# Substitutions in a nanobody designed against a plant peptidylprolyl isomerase

The target was a peptidylprolyl isomerase from Viridiplantae.

Target sequence: MGQPNGKKATPGKQVMVSYTGKLQKNGEVFDSNKNGFNFLLGVGQVIKGWDVGVNGMRIGDKRKLTIPPSMGYGARGAGGDIPPNAWLTFDVKLLDVK

Starting nanobody, numbered sequentially: QVQLVETGGGLVQPGGSLRLSCTASGFHLGYSAMNWVRQAPGKGLEWLSGIDGLDGSTYYADSVKGRFTISRDNAKNTLYLQMNSLQPDDTAVYFCAKPSSFVSRWIDIISNMYYWGQGTQVTVSS

The predicted pose of the binder on its target:
Amino acid sequence: MGQPNGKKATPGKQVMVSYTGKLQKNGEVFDSNKNGFNFLLGVGQVIKGWDVGVNGMRIGDKRKLTIPPSMGYGARGAGGDIPPNAWLTFDVKLLDVK
Amino acid sequence: QVQLVETGGGLVQPGGSLRLSCTASGFHLGYSAMNWVRQAPGKGLEWLSGIDGLDGSTYYADSVKGRFTISRDNAKNTLYLQMNSLQPDDTAVYFCAKPSSFVSRWIDIISNMYYWGQGTQVTVSS
């Protein structure tokens, strides 16, 4: 459970998250960062599903994001790790907002 | 295993041009956010330019916008930086770099860069 009055992730702010990403099809983990991954929210630095799904989180919040291909990697996929038309799930914890 | 190798550095006079190359192995460059970063003598790392791993859109730091051009050749698995109108304060070691994350499309935050080349020296002096 997050901090109810914690600083909020909004577009234009730099946020830091920890996460684990899995293929929905088989639960296979394709990416994880437990130490902290920083990005500028709402400007397309990350896949669309993240810009939408992290918006509104407060520091300490955890969310499970289910991301359709249109908000992830589409029909193209990402090399050998993310197949075409993949649905993704992410467990995301908001660690910091600047 | 991911490897990045920069080439094309050297000595150039003020106003001159150089093209840097970064040959990638262990991954397909066209699927990854790719970046150029430099370190001037006695200074910290400075992000210069990036290319989006999904749609190939390009991004530039204000300090190089209009003078530097990032591009890639996916068939050769090679990233380029065309540098024009070089000045003495462009003297630095130049690195190509990429994040390890799959979620990054483009990113100008150096702490997210996980894989780095060895760097290539560019020296601008008369």

All structures and binding effects described here were computed and would need confirmation by experiment.

## Step 1: Y31D/R105F

The Y31D/R105F variant was predicted to bind far less tightly than the starting design, which remained the reference (the best design so far). Binder Tyr31 in CDR1 had rested against target Arg76, Ala78 and Gly79. Binder Arg105 in CDR3 had lain along target Val46 and Ile47, with a backbone-to-backbone hydrogen bond to Gln45. The variant could not be placed reliably on the target, and the effects of the two substitutions could not be separated.

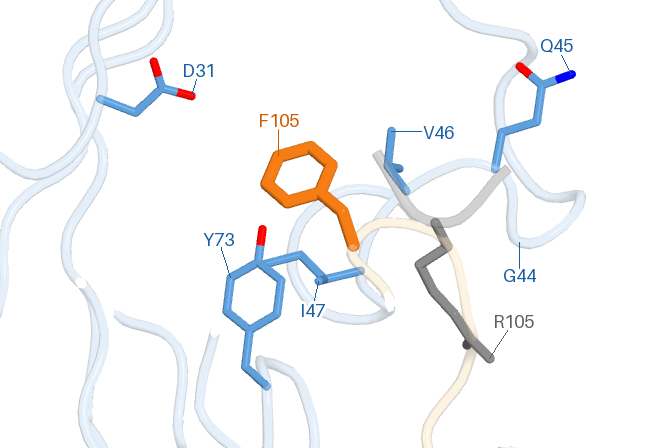
R105F near target Gln45, Val46 and Ile47, with the old side chain in gray, the new one in orange and target residues in blue. Throughout, dashed lines are the polar contacts of just the one model drawn; some don't hold up in repeat predictions, and the text doesn't count them.

## Step 2: R105D

With R105D, binding was expected to fall sharply relative to the reference. No dependable complex emerged. Aspartate reverses the charge and lacks arginine's long aliphatic stem, so it may have covered target Val46 and Ile47 poorly.

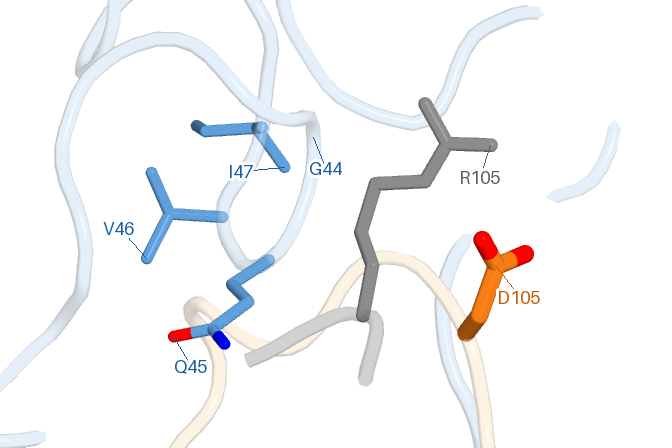
R105D beside target Gly44, Gln45, Val46 and Ile47.

## Step 3: S101P/V103G

When modeled, S101P/V103G appeared to impair binding severely. Binder Ser101 had touched target Phe37, while binder Val103 had occupied a hydrophobic pocket formed by target Phe37, Ile47, Trp50 and Phe90. Glycine would leave that pocket empty and proline could distort CDR3, but the variant's placement was too uncertain to support either explanation.

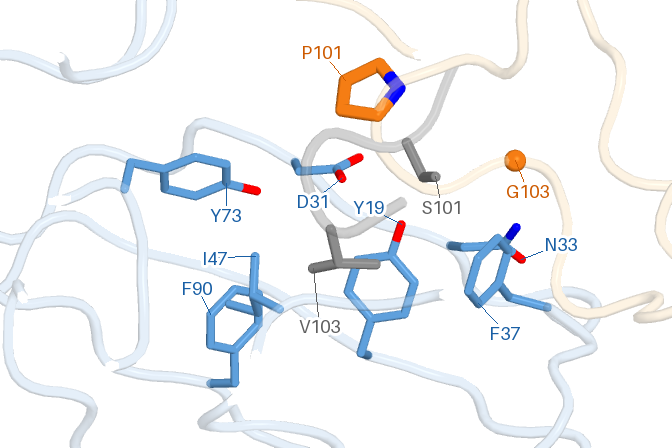
S101P/V103G laid onto the reference pose, near target Phe37, Ile47 and Phe90.

## Step 4: S104D/R105K

The S104D/R105K variant was predicted to bind less tightly than the reference. Its position on the target was unresolved. Binder Ser104 had only grazed target Phe37, Gln45 and Val46. Lysine preserved the charge at binder position 105, so the loss might reflect its different shape, a carboxylate placed beside nonpolar surface, or both.

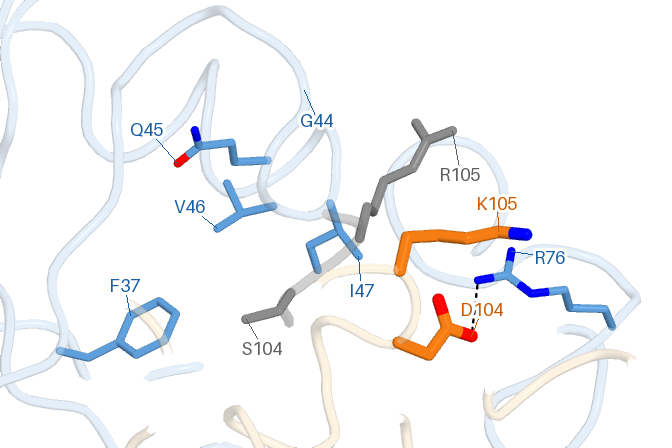
S104D/R105K with target Phe37, Gln45, Val46 and Ile47.

## Step 5: Y31S/S101Y

Once Y31S/S101Y was introduced, binding was expected to decrease greatly. The pair removed the binder ring that had lain against target Arg76, Ala78 and Gly79 and enlarged a small residue beside target Phe37. Lost packing and crowding were both plausible, although no trustworthy structure was obtained.

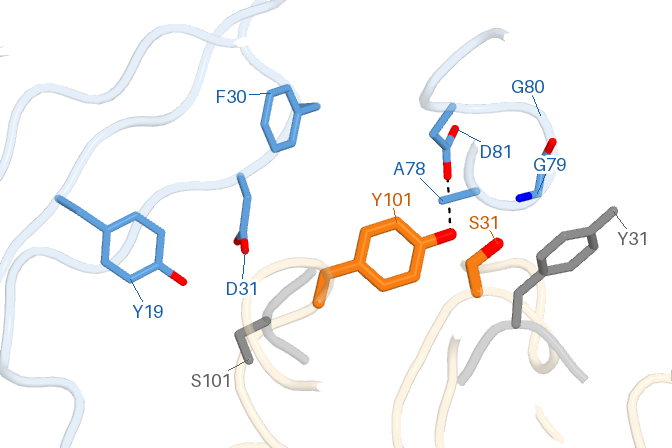
Y31S/S101Y with target Tyr19, Phe30, Ala78 and Gly79.

## Step 6: N112D

In the model, N112D appeared to weaken binding greatly. Binder Asn112 had contacted target Phe37 and hydrogen-bonded to the backbone of Asn38, whereas the variant had no well-defined binding mode. Aspartate is similar in size, which suggested that the amide's hydrogen-bond donor or its neutrality mattered.

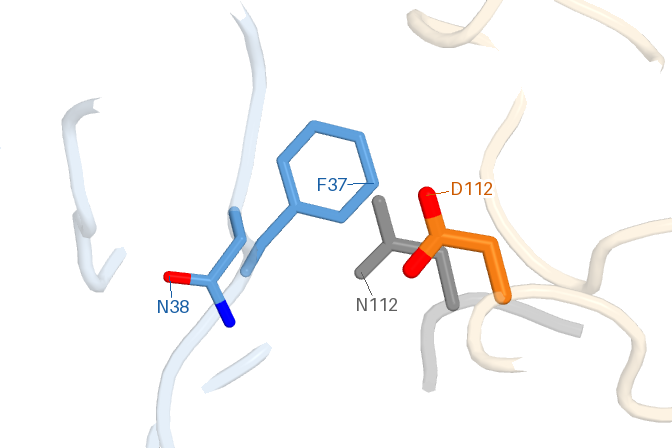
N112D beside target Phe37 and Asn38.

## Step 7: I109F

The I109F variant was predicted to bind more tightly and became the reference. Like the isoleucine, binder Phe109 lay against target Gln14, Asn38 and Phe39. Elsewhere, binder Ser111 gained a hydrogen bond to target Asn38, binder Asn112 packed against that same residue, and binder Arg105 added packing with target Gln45. The broad ring may have fitted this strand surface better and settled the surrounding loop.

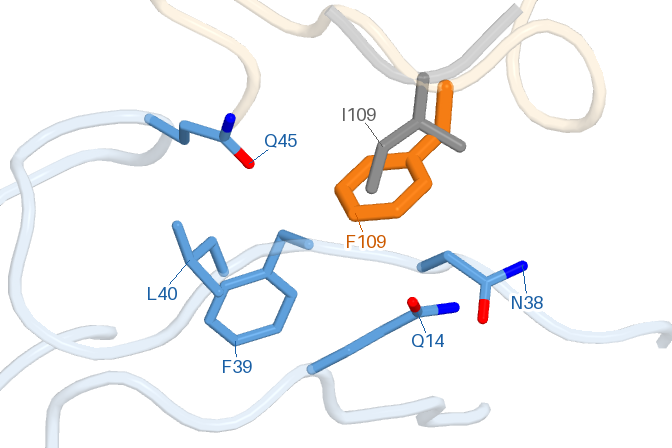
I109F with target Gln14, Asn38 and Phe39.

## Step 8: W106F

With W106F added, binding was expected to decrease relative to the I109F reference. Binder Phe106 kept the tryptophan's packing and backbone hydrogen bond with target Gln45. Binder Asp108 lost its hydrogen bond to that glutamine, while binder Ser101 gained one to target Tyr19. The larger indole may have helped hold the glutamine in position.

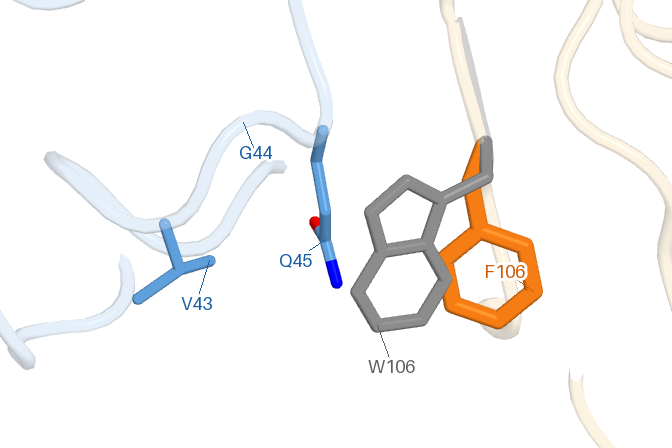
W106F beside target Val43, Gly44 and Gln45.

## Step 9: D108N

When modeled, D108N appeared to leave binding essentially unaffected, and it was not carried forward. Both aspartate and asparagine hydrogen-bonded to target Gln45, suggesting that this contact did not require a negative charge.

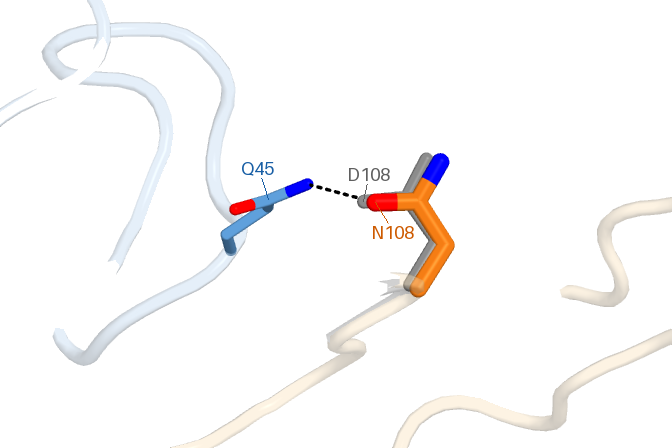
D108N beside target Gln45.

## Step 10: R105T

The R105T variant was predicted to bind less tightly than the reference. Binder Thr105 retained the backbone pairing with target Gln45 and contact with Val46 and Ile47, and its hydroxyl bonded to the backbone of target Gly44 and Gln45. It no longer packed against Gln45, however. The added hydrogen bonds apparently did not make up for arginine's reach or charge.

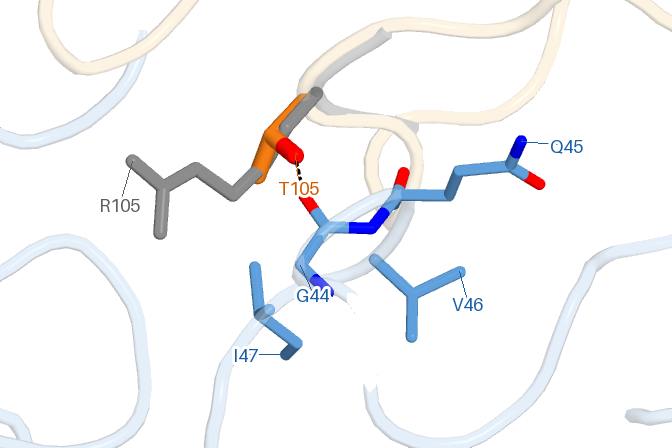
R105T with target Gly44, Gln45, Val46 and Ile47.

## Step 11: N112L

With N112L, binding was expected to drop far below that of the reference. No reliable arrangement of the two proteins was found. Leucine could in principle cover target Phe37, but its side chain cannot hydrogen-bond to the backbone of target Asn38. Neutrality alone therefore seemed insufficient at this position.

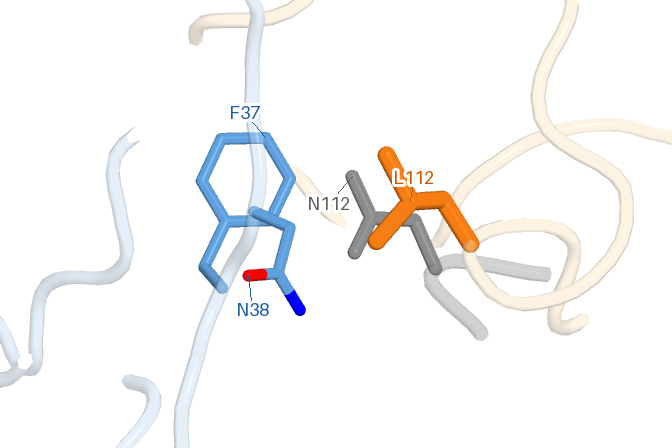
N112L beside target Phe37 and Asn38.

## Step 12: Y31R/S104P

Modeling of Y31R/S104P indicated severely impaired binding. Arginine replaced the binder ring lying on target Arg76, Ala78 and Gly79, possibly introducing repulsion from the target's arginine. Binder Ser104 had made only glancing contact with target Phe37 and Gln45, but proline could have reshaped CDR3. The complex was poorly defined, and neither substitution was tested alone.

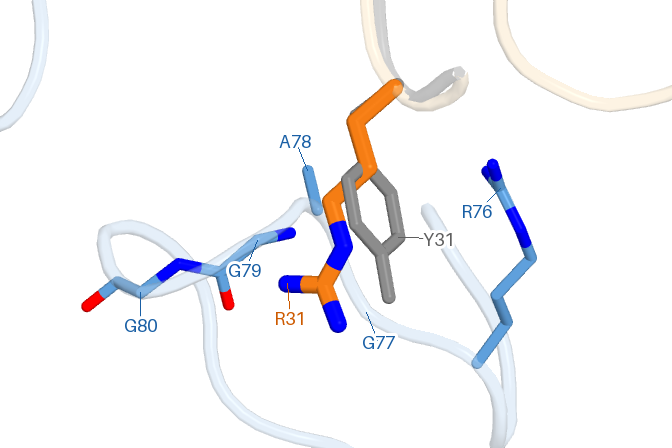
Y31R laid onto the reference pose, near target Arg76, Ala78 and Gly79.

## Step 13: R105N

The R105N variant was predicted to hold the target less tightly than the reference. Binder Asn105 kept the backbone pairing with target Gln45 and added hydrogen bonds to the backbone of Gly44 and Val46, but lost contact with Ile47. As with threonine, a short neutral side chain seemed to exchange packing for polar contacts at a net cost.

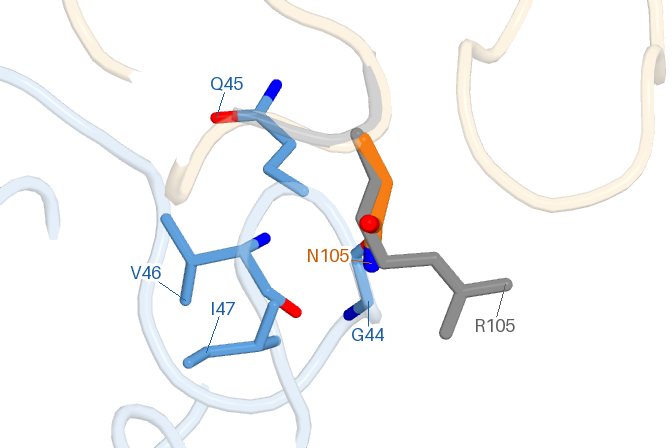
R105N with target Gly44, Gln45, Val46 and Ile47.

## Step 14: V103P

Once V103P was introduced, binding was expected to decrease. Binder Pro103 kept contact with target Trp50 and the backbone bond with Ile47, and newly touched Tyr19, to which binder Ser101 also bonded. It gave up packing against target Phe37, Ile47 and Phe90 and the hydrogen bond to Tyr73. Proline lacks a backbone NH and probably filled the pocket less well than branched valine.

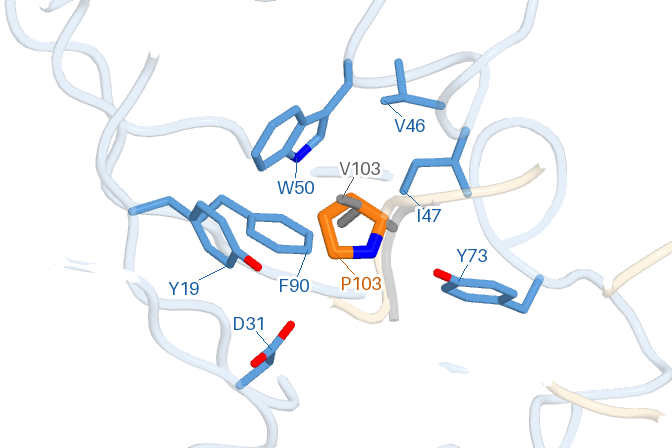
V103P among target Tyr19, Ile47, Trp50, Tyr73 and Phe90.

## Step 15: N112Y

In the model, N112Y appeared to impair binding greatly. The variant could not be positioned with confidence. Tyrosine may have been too bulky for the site beside target Phe37 and Asn38, and, like aspartate and leucine, it lacked the amide that had engaged the target backbone.

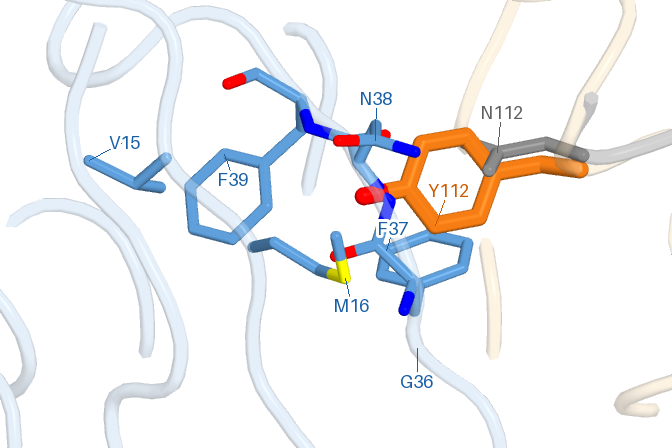
N112Y laid onto the reference pose, near target Phe37, Asn38 and Phe39.

## Step 16: G53S

The G53S variant was predicted to bind more tightly, and G53S joined I109F in the reference. In CDR2, binder Ser53 made the same backbone hydrogen bond to target Arg76 as glycine had, so the contacts did not explain the gain. Serine may have made the loop less flexible.

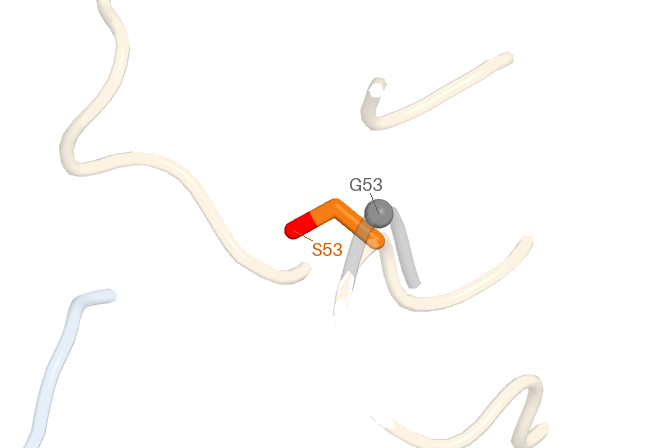
G53S, with no target residue close enough to be drawn.

## Step 17: F102L/I107T

With F102L/I107T, binding was expected to increase greatly relative to the reference, and both substitutions were retained. Binder Leu102 still packed against target Phe30, Asp81 and Ile82 and kept its backbone hydrogen bonds to Asp31 and Tyr73, but lost the ring's packing with Asp31 and Ala78. Binder Ile107 had lain against target Phe37 and Gln45, whereas threonine only brushed Asn38.

Elsewhere, binder Ser104 settled against target Phe37, binder Ser101 bonded to target Tyr19, and binder Asn112 lost its packing with target Asn38. The smaller side chains may have let CDR3 seat better, although neither could be credited alone. The Tyr19 bond had also appeared with W106F and V103P, so it was no guarantee of improvement.

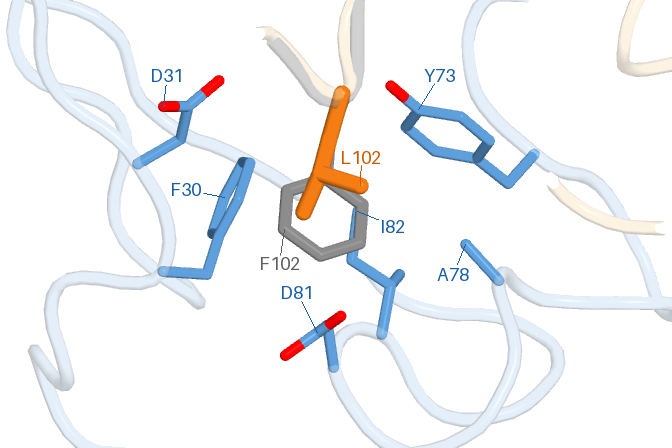
F102L among target Phe30, Asp31, Tyr73, Asp81 and Ile82.

## The G53S/F102L/I107T/I109F design

The best design overall carried G53S/F102L/I107T/I109F. It was predicted to bind far more tightly than the starting nanobody, and its interface was modeled with confidence.

Final sequence: QVQLVETGGGLVQPGGSLRLSCTASGFHLGYSAMNWVRQAPGKGLEWLSGIDSLDGSTYYADSVKGRFTISRDNAKNTLYLQMNSLQPDDTAVYFCAKPSSLVSRWTDFISNMYYWGQGTQVTVSS

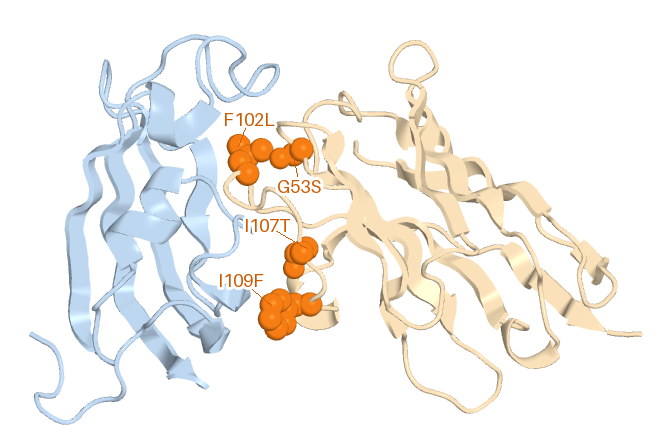
The whole final complex, with the target in pale blue, the binder in pale orange and the G53S/F102L/I107T/I109F side chains as orange spheres.

## What the predictions favored

CDR3 carried most of the interface. The predictions favored a branched hydrophobic valine at binder position 103, in the pocket of target Phe37, Ile47, Trp50 and Phe90. Along the target's Gln45 to Ile47 loop, they favored backbone pairing supported by the binder's long Arg105 and large Trp106, with either aspartate or asparagine at 108. Against the target's Phe37 to Phe39 strand, they favored an aromatic ring at binder position 109 and a small amide at 112. Leucine at binder position 102 and threonine at 107 were preferred as a pair, and serine was preferred to glycine at 53.

The predictions argued against short polar or acidic residues at binder position 105, proline at 103, and acidic, aliphatic or aromatic replacements at 112. Keeping binder Tyr31, Ser101 and Ser104 also appeared prudent, although these were changed only in combinations. Extra hydrogen bonds did not by themselves improve predicted binding where packing at positions 103 or 105 was lost.